Interviewer: The target is A3F80_04580, a nucleoid-associated protein from an unclassified Melainabacteria bacterium, and the sequence here may be one domain of it. The binder is a 79-residue minibinder. How does the starting design sit?
Target sequence: MDIQKMLKEAQELQKSLMQAQTELGKVDVKGVSGNGLVEVLMTAHGEVKDLKIKKEAVDPNDVETLEDLILSAFRDASGKALAVSQEKLGKLTGGRGLPPL
Starting binder sequence: SLPEEAEAILDQIEEFVVKQNLERLRSIKEKISAAPKGNIGYRVSINQYKNLKAQFKPYKEEVFDLIREMREELRKERQ

Predicted structure:
Amino acid sequence: MDIQKMLKEAQELQKSLMQAQTELGKVDVKGVSGNGLVEVLMTAHGEVKDLKIKKEAVDPNDVETLEDLILSAFRDASGKALAVSQEKLGKLTGGRGLPPL
Amino acid sequence: SLPEEAEAILDQIEEFVVKQNLERLRSIKEKISAAPKGNIGYRVSINQYKNLKAQFKPYKEEVFDLIREMREELRKERQ
């Protein structure tokens, strides 16, 4: 491979990786638990943007259940963020074997 | 020169990949260290940390393999 082609390929890889990381910071995912009792909004990078809890999820005598619902919503959001990341970054590496992020 | 420019870009890519993930991991590690175990904030932060590592590890490995191949070809061209 000649050096000028290698330079262009390195430049395109750099551009694609930087653009993909920027785009992942703009993509939102929503995690849900308890059939909508708790919802978490976050970016594909994992930046938490919002947390919504319905009154029906709140029982002052059972805080542990609410904590479990919150964690479950975060796990759901995290799984979706991982899937989005793998899809977008896998296309950049050309799918050359192991899946990307 | 073109070979030096290509090497610089590969170094920049490597630095970008490493720094982005170190900054994100460091922030989460600080939250984990500050929270009592069993606290919901601790449990959430552990989940976030595991997810970030799962996103990063295969991505870094694939990109570094590509960079290593490109560096090897550049070294052959400079001989």

Designer: The binder lays two helices against a mostly helical face of the target. On helix 1, the binder's P3, A6, I9, I13 and F16 follow the target's first long helix, from I3 to Q21, and R24 reaches the loop residue H45. On helix 2, the binder's I40, R43, V44, N47 and N51 run along the target's E67 to S78. Further on, Y59 and V63 meet the target's L17, while M70, L74 and E77 return to its E9, M6 and I3. All of this is computed: the structures are models, and every statement about binding is a prediction, not a measurement.

Interviewer: Trial 1 is E77→A, near the end of the binder's helix 2. What does E77 do there?

Designer: It packs against the target's I3 and M6. With alanine, the design is predicted to bind about as tightly, so the reference stays as it is. A77 still packs on both residues. Neither target side chain is charged, so the glutamate's charge probably has little to pair with here.

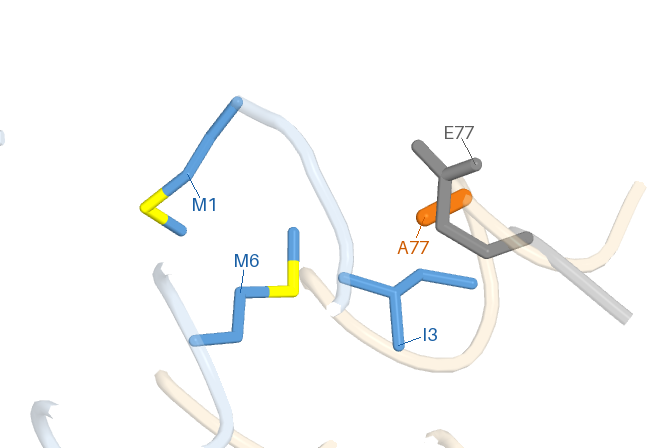
Binder mutation E77→A, with the old side chain in gray, the new one in orange and the target's M1, I3 and M6 in blue. Each close-up shows one of several predicted models, with close polar atoms joined by dashes; the text follows the consensus of the predictions, so the two can differ.

Interviewer: Trial 2 pairs two mutations on helix 2, N51→E and L66→F. What are the old residues doing?

Designer: The binder's N51 packs on the target's S78 and hydrogen-bonds to its backbone, while L66 only grazes R96. The pair is predicted to bind more weakly, and the reference is kept. E51 has little contact left with S78, although F66 now packs on the target's L13. Nearby, N47 and Q55 each lose a hydrogen bond. Swapping a neutral side chain for a charged one at 51 may be part of the cost, but the trial can't separate the two mutations.

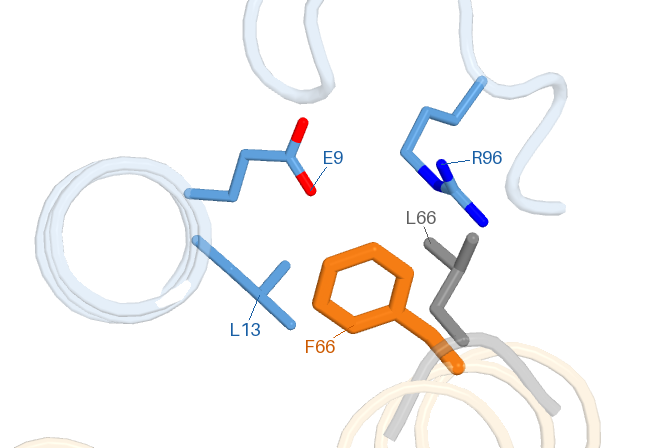
Binder mutation L66→F beside the target's E9, L13 and R96.

Interviewer: Trial 3 also takes two together, I40→F and P58→I. Where do they sit?

Designer: Both are on helix 2. The binder's I40 packs on the target's E67 and I70, and P58 has no steady contact. This double mutant is predicted to bind more tightly, and it becomes the new reference. F40 keeps both old contacts and adds L71, while I58 now packs on S85, Q86 and L89. Both changes put more greasy surface against the target, which probably helps, though how much each contributes is unknown.

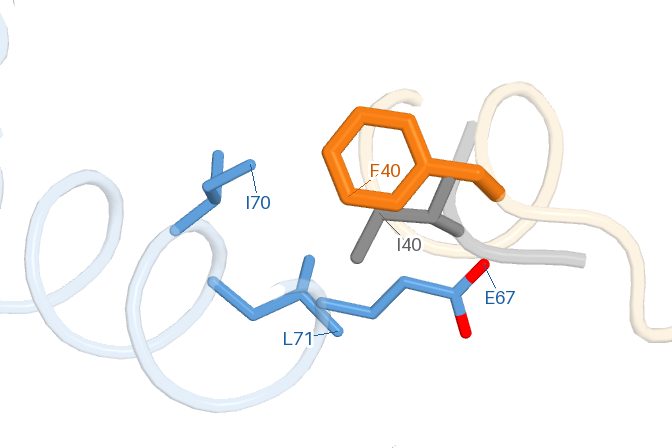
Binder mutation I40→F against the target's E67, I70 and L71.

Interviewer: Trial 4 is R43→Y, one turn along from F40. What is at stake?

Designer: In the reference, the binder's R43 forms salt bridges with the target's E67 and D68 and packs on L71. The tyrosine version is predicted to bind more weakly, so the reference doesn't change. Y43 still packs on L71, but the salt bridges are gone. The likely reason is charge: tyrosine is neutral, and it faces two acidic residues.

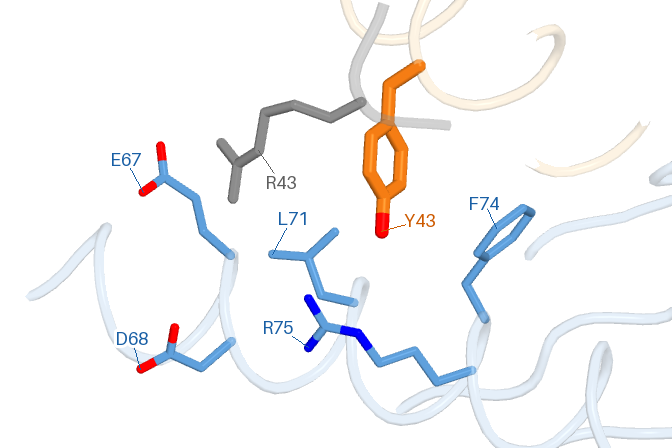
Binder mutation R43→Y near the target's E67, D68, L71, F74 and R75.

Interviewer: Trial 5 returns to position 51 with N51→F. Does N51 still hold S78?

Designer: Yes, it packs on the target's S78 and hydrogen-bonds to its backbone. Phenylalanine gives that bond up, yet the design is predicted to bind more tightly and becomes the reference. F51 packs on the target's H45, G46, S78, A81 and L82, a much wider patch. A large aromatic side chain probably gains more from burial here than asparagine does from its one hydrogen bond.

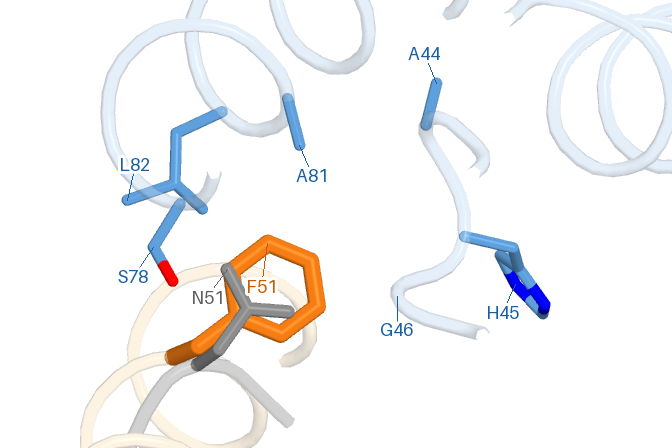
Binder mutation N51→F among the target's A44, H45, G46, S78, A81 and L82.

Interviewer: Trial 6 is L74→H, toward the far end of helix 2. What does L74 touch?

Designer: Just the target's M6. The histidine variant is predicted to bind about equally well, and the reference stands. H74 still packs on M6, while small contacts come and go around it. With a single neighbor, this position may simply have little influence.

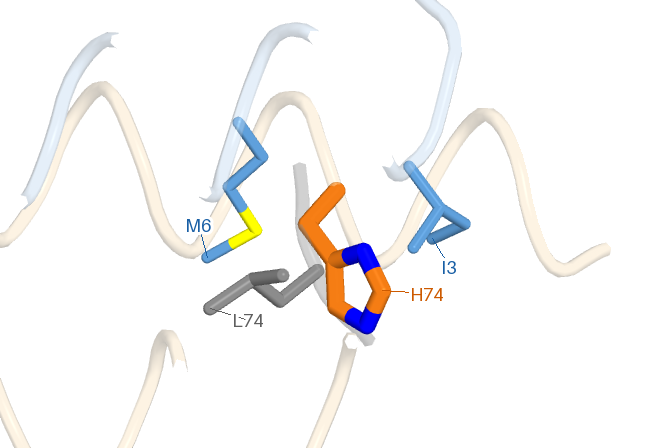
Binder mutation L74→H beside the target's I3 and M6.

Interviewer: Trial 7 combines N47→A and Q55→M. What do the old side chains provide?

Designer: Polar contacts, mostly. The binder's N47 packs on the target's R75 and hydrogen-bonds to S78; Q55 hydrogen-bonds to S85 and to the backbone of A44. Even so, no real change in binding is predicted, and the reference is kept. A47 packs on F74, and M55 packs on L82 and S85. The new greasy contacts may offset the lost hydrogen bonds, but the pair is only tested together.

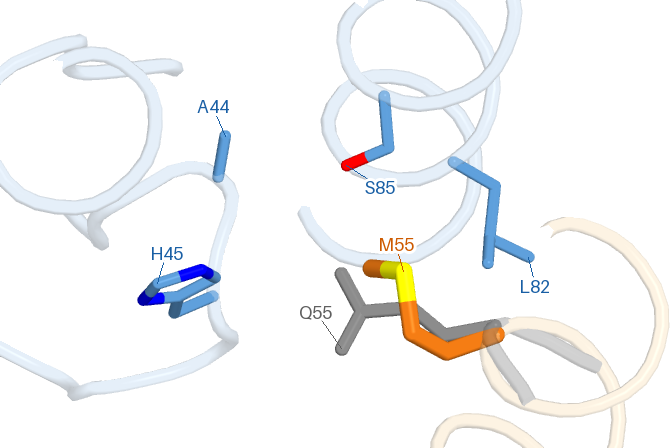
Binder mutation Q55→M next to the target's A44, H45, L82 and S85.

Interviewer: Trial 8 is F51→S with L74→M. What does the reference have at these two places?

Designer: The binder's F51 covers the target's H45, G46, S78, A81 and L82, and L74 packs on M6. The double mutant is predicted to bind more weakly, so the reference holds. S51 is left with only slight contact with S78 and L82, whereas M74 still packs on M6. The lost bulk at 51 is the likelier cause, though the trial doesn't isolate it.

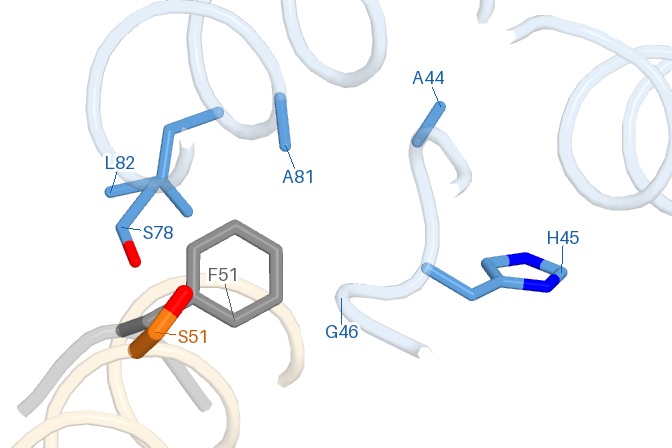
Binder mutation F51→S facing the target's A44, H45, G46, S78, A81 and L82.

Interviewer: Trial 9 goes back to position 77 with E77→F. What does the glutamate touch now?

Designer: The target's M1, I3 and M6. Phenylalanine is predicted to leave binding about where it was, and the reference is retained. F77 packs on D2, I3 and M6. Alanine made no difference here either, so side-chain size seems to count for little at this edge.

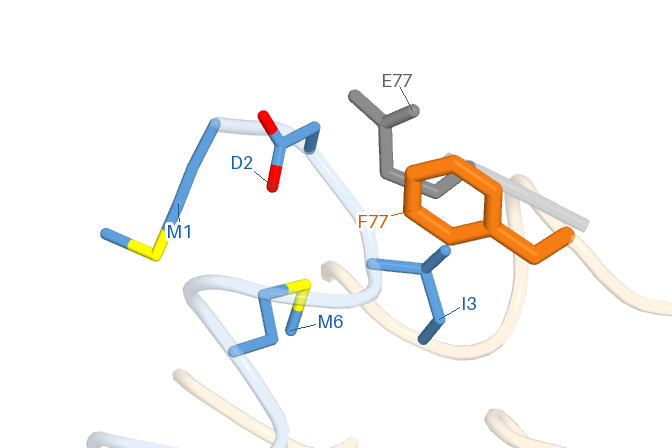
Binder mutation E77→F by the target's M1, D2, I3 and M6.

Interviewer: Trial 10 moves to helix 1 with Q20→S. What is Q20's role?

Designer: It hydrogen-bonds to the target's Q21. The serine variant is predicted to bind about as tightly as the reference, which carries on unchanged. S20 has no steady contact with the target, probably because its side chain is too short. The glutamine's hydrogen bond seems to be worth little.

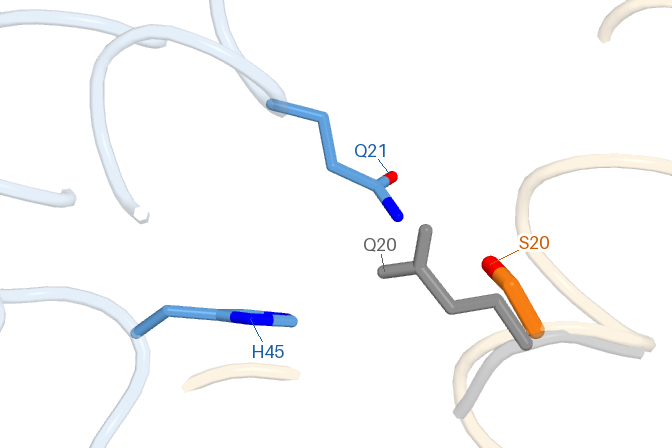
Binder mutation Q20→S near the target's Q21 and H45.

Interviewer: Trial 11 is R24→K, also on helix 1. How busy is the arginine?

Designer: Quite busy: it packs on the target's H45 and hydrogen-bonds to both its side chain and its backbone. Yet with lysine the predicted binding hardly moves, and the reference stays. K24 only brushes Q21 and H45. The contacts don't explain why losing so much costs so little; lysine does keep the positive charge.

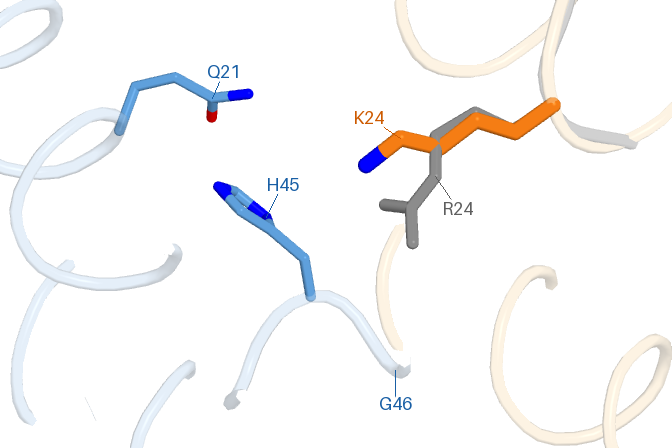
Binder mutation R24→K around the target's Q21, H45 and G46.

Interviewer: Trial 12 pairs I13→F on helix 1 with R43→A on helix 2. What do those residues hold?

Designer: The binder's I13 packs on the target's L13 and Q14, while R43 has its salt bridge with D68 and packs on L71. Together the mutations are predicted to bind far more weakly, and the reference is kept. The model no longer places the binder reliably, so there are no new contacts to interpret. A bulkier residue at 13 and a lost charge at 43 could each do harm, and the trial doesn't say which matters more.

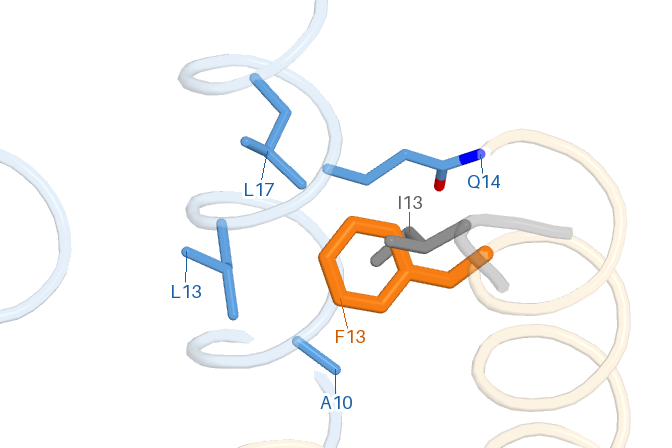
Binder mutation I13→F with the target's A10, L13, Q14 and L17.

Interviewer: Trial 13 tries R43→K together with E69→M. What is E69 doing?

Designer: Very little: it skims the target's L98 and P99. R43 has the contacts just described, with D68 and L71. This pair is predicted to bind about as well as the reference, which remains in place. K43 packs on L71 without a listed salt bridge, and M69 has no steady contact. Lysine keeps the positive charge near the target's acidic residues, which may be why it fares better than tyrosine.

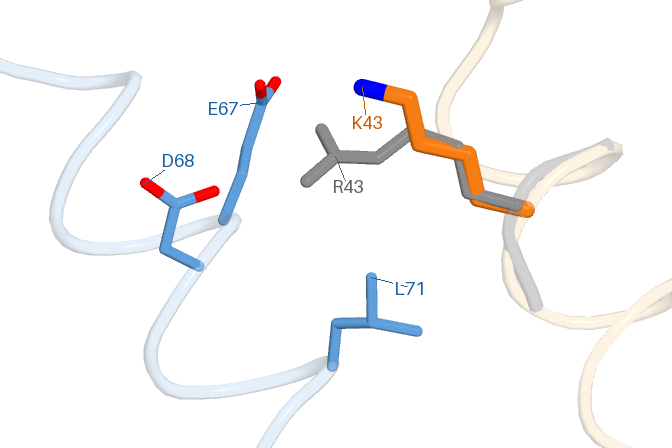
Binder mutation R43→K close to the target's E67, D68 and L71.

Interviewer: Trial 14 is V44→L, right next door. What does the valine contribute?

Designer: It packs on the target's F74. The leucine variant is predicted to bind more tightly and becomes the reference. L44 keeps F74 and adds L71, while the binder's N47 and Q48 now pack on F74 as well. The larger greasy side chain probably fills this nonpolar spot better.

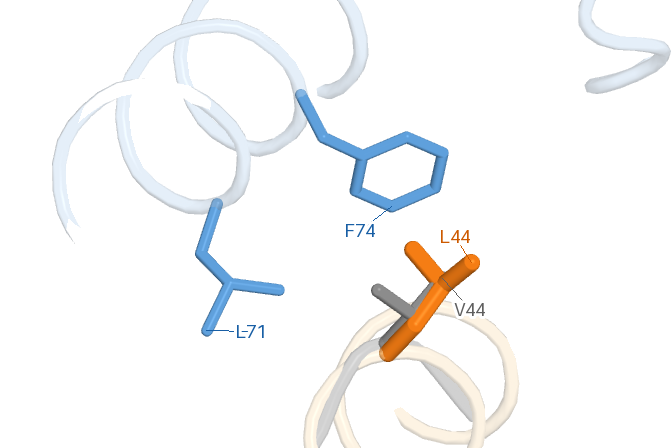
Binder mutation V44→L against the target's L71 and F74.

Interviewer: Trial 15 reverses a charge with E73→K. What does E73 hold?

Designer: It packs on the target's M6 and forms a salt bridge with R96. Despite the reversal, the design is predicted to bind about the same, and the reference stays. K73 still packs on M6 but sits near R96 with a like charge. The binder's E69 picks up a salt bridge with R96, which may compensate.

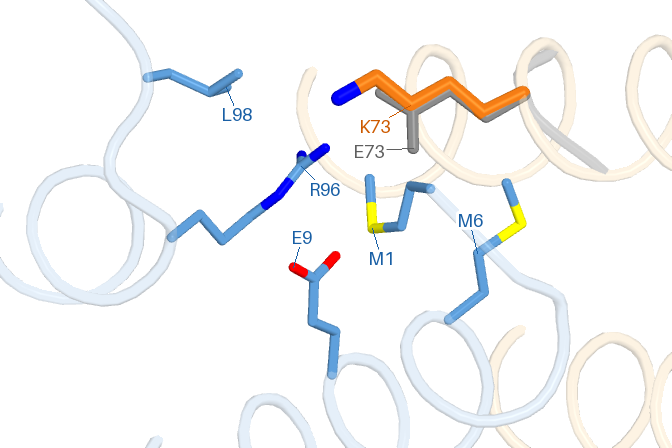
Binder mutation E73→K near the target's M1, M6, E9, R96 and L98.

Interviewer: Trial 16 tests N47→A by itself. What does N47 touch in this reference?

Designer: It packs on the target's F74 and R75 and hydrogen-bonds to R75. Removing all that polarity is predicted to make no clear difference, so the reference holds. A47 keeps its packing on F74. The hydrogen bond to R75 is probably worth little.

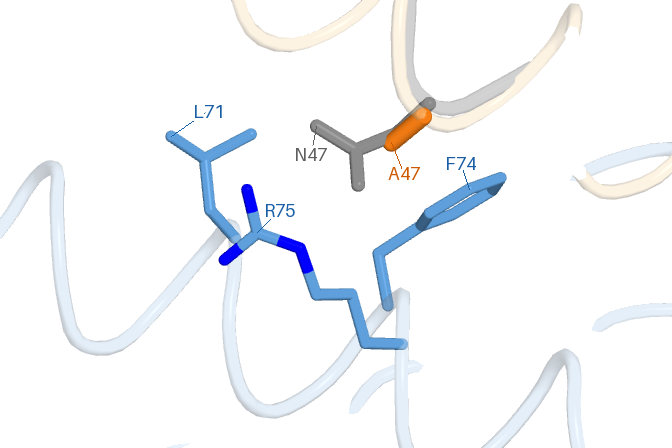
Binder mutation N47→A beside the target's L71, F74 and R75.

Interviewer: Trial 17 is E69→K. Has E69 found a firmer contact?

Designer: No, it merely grazes the target's R96. Lysine is predicted to bind about as tightly, and the reference is unchanged. K69 packs on L101, at the very end of the target chain. A position with so little contact probably has little to lose.

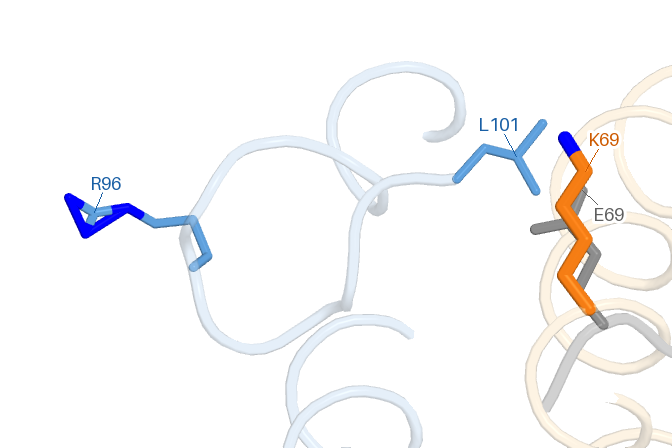
Binder mutation E69→K by the target's R96 and L101.

Interviewer: Trial 18 is E62→F. What does the glutamate do?

Designer: It hydrogen-bonds to the target's Q86 and packs on L89 and G90. Phenylalanine is predicted to perform about equally, so the reference stands. F62 packs on all three residues. Added greasy contact may roughly balance the lost hydrogen bond.

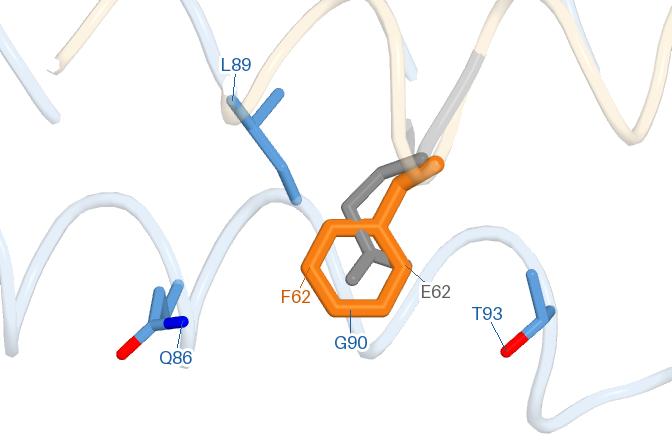
Binder mutation E62→F over the target's Q86, L89, G90 and T93.

Interviewer: So which design is best overall?

Designer: The reference set in trial 14. It carries I40→F, P58→I, N51→F and V44→L, and it is predicted to bind far more tightly than the starting design.
Final binder sequence: SLPEEAEAILDQIEEFVVKQNLERLRSIKEKISAAPKGNFGYRLSINQYKFLKAQFKIYKEEVFDLIREMREELRKERQ

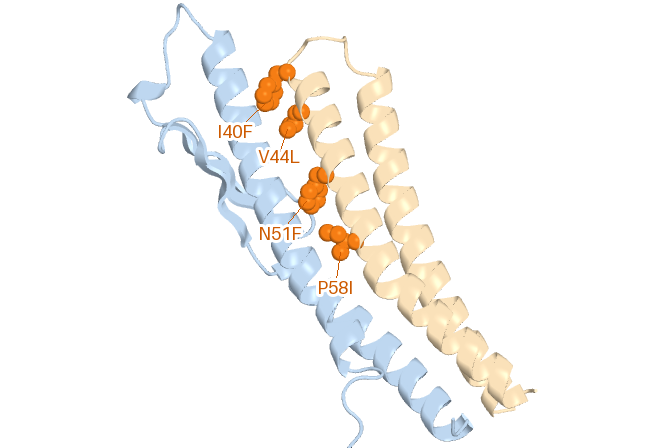
The whole final complex, with the target in pale blue, the binder in pale orange and the side chains that differ from the start as orange spheres.

Interviewer: What does this target want from a binder, then?

Designer: The predictions favor a greasy stripe along the binder's helix 2. Position 51 is the clearest case: phenylalanine, spread over the target's H45, G46, S78, A81 and L82, is predicted to beat asparagine, and the variants with glutamate or serine there both do worse, though each carries a second mutation. Leucine at 44 suits the target's L71 and F74 better than valine does. Phenylalanine at 40 and isoleucine at 58 also look favorable, but only as a pair.

Position 43 seems to want a positive charge near the target's E67 and D68. Arginine and lysine are predicted to do about equally well there, and tyrosine does worse. Alanine appears only in the double mutant that fails badly, so its own cost is unknown, as is that of phenylalanine at 13. Until they are separated, keeping isoleucine at 13 is the cautious choice.

Positions 20, 24, 47, 62, 69, 73, 74 and 77 tolerate the changes tried, even where a hydrogen bond or salt bridge disappears. The things to avoid are a small or charged side chain at 51 and a neutral one at 43. An extra polar contact at the edge is predicted to matter less than well-placed greasy bulk at the center of helix 2.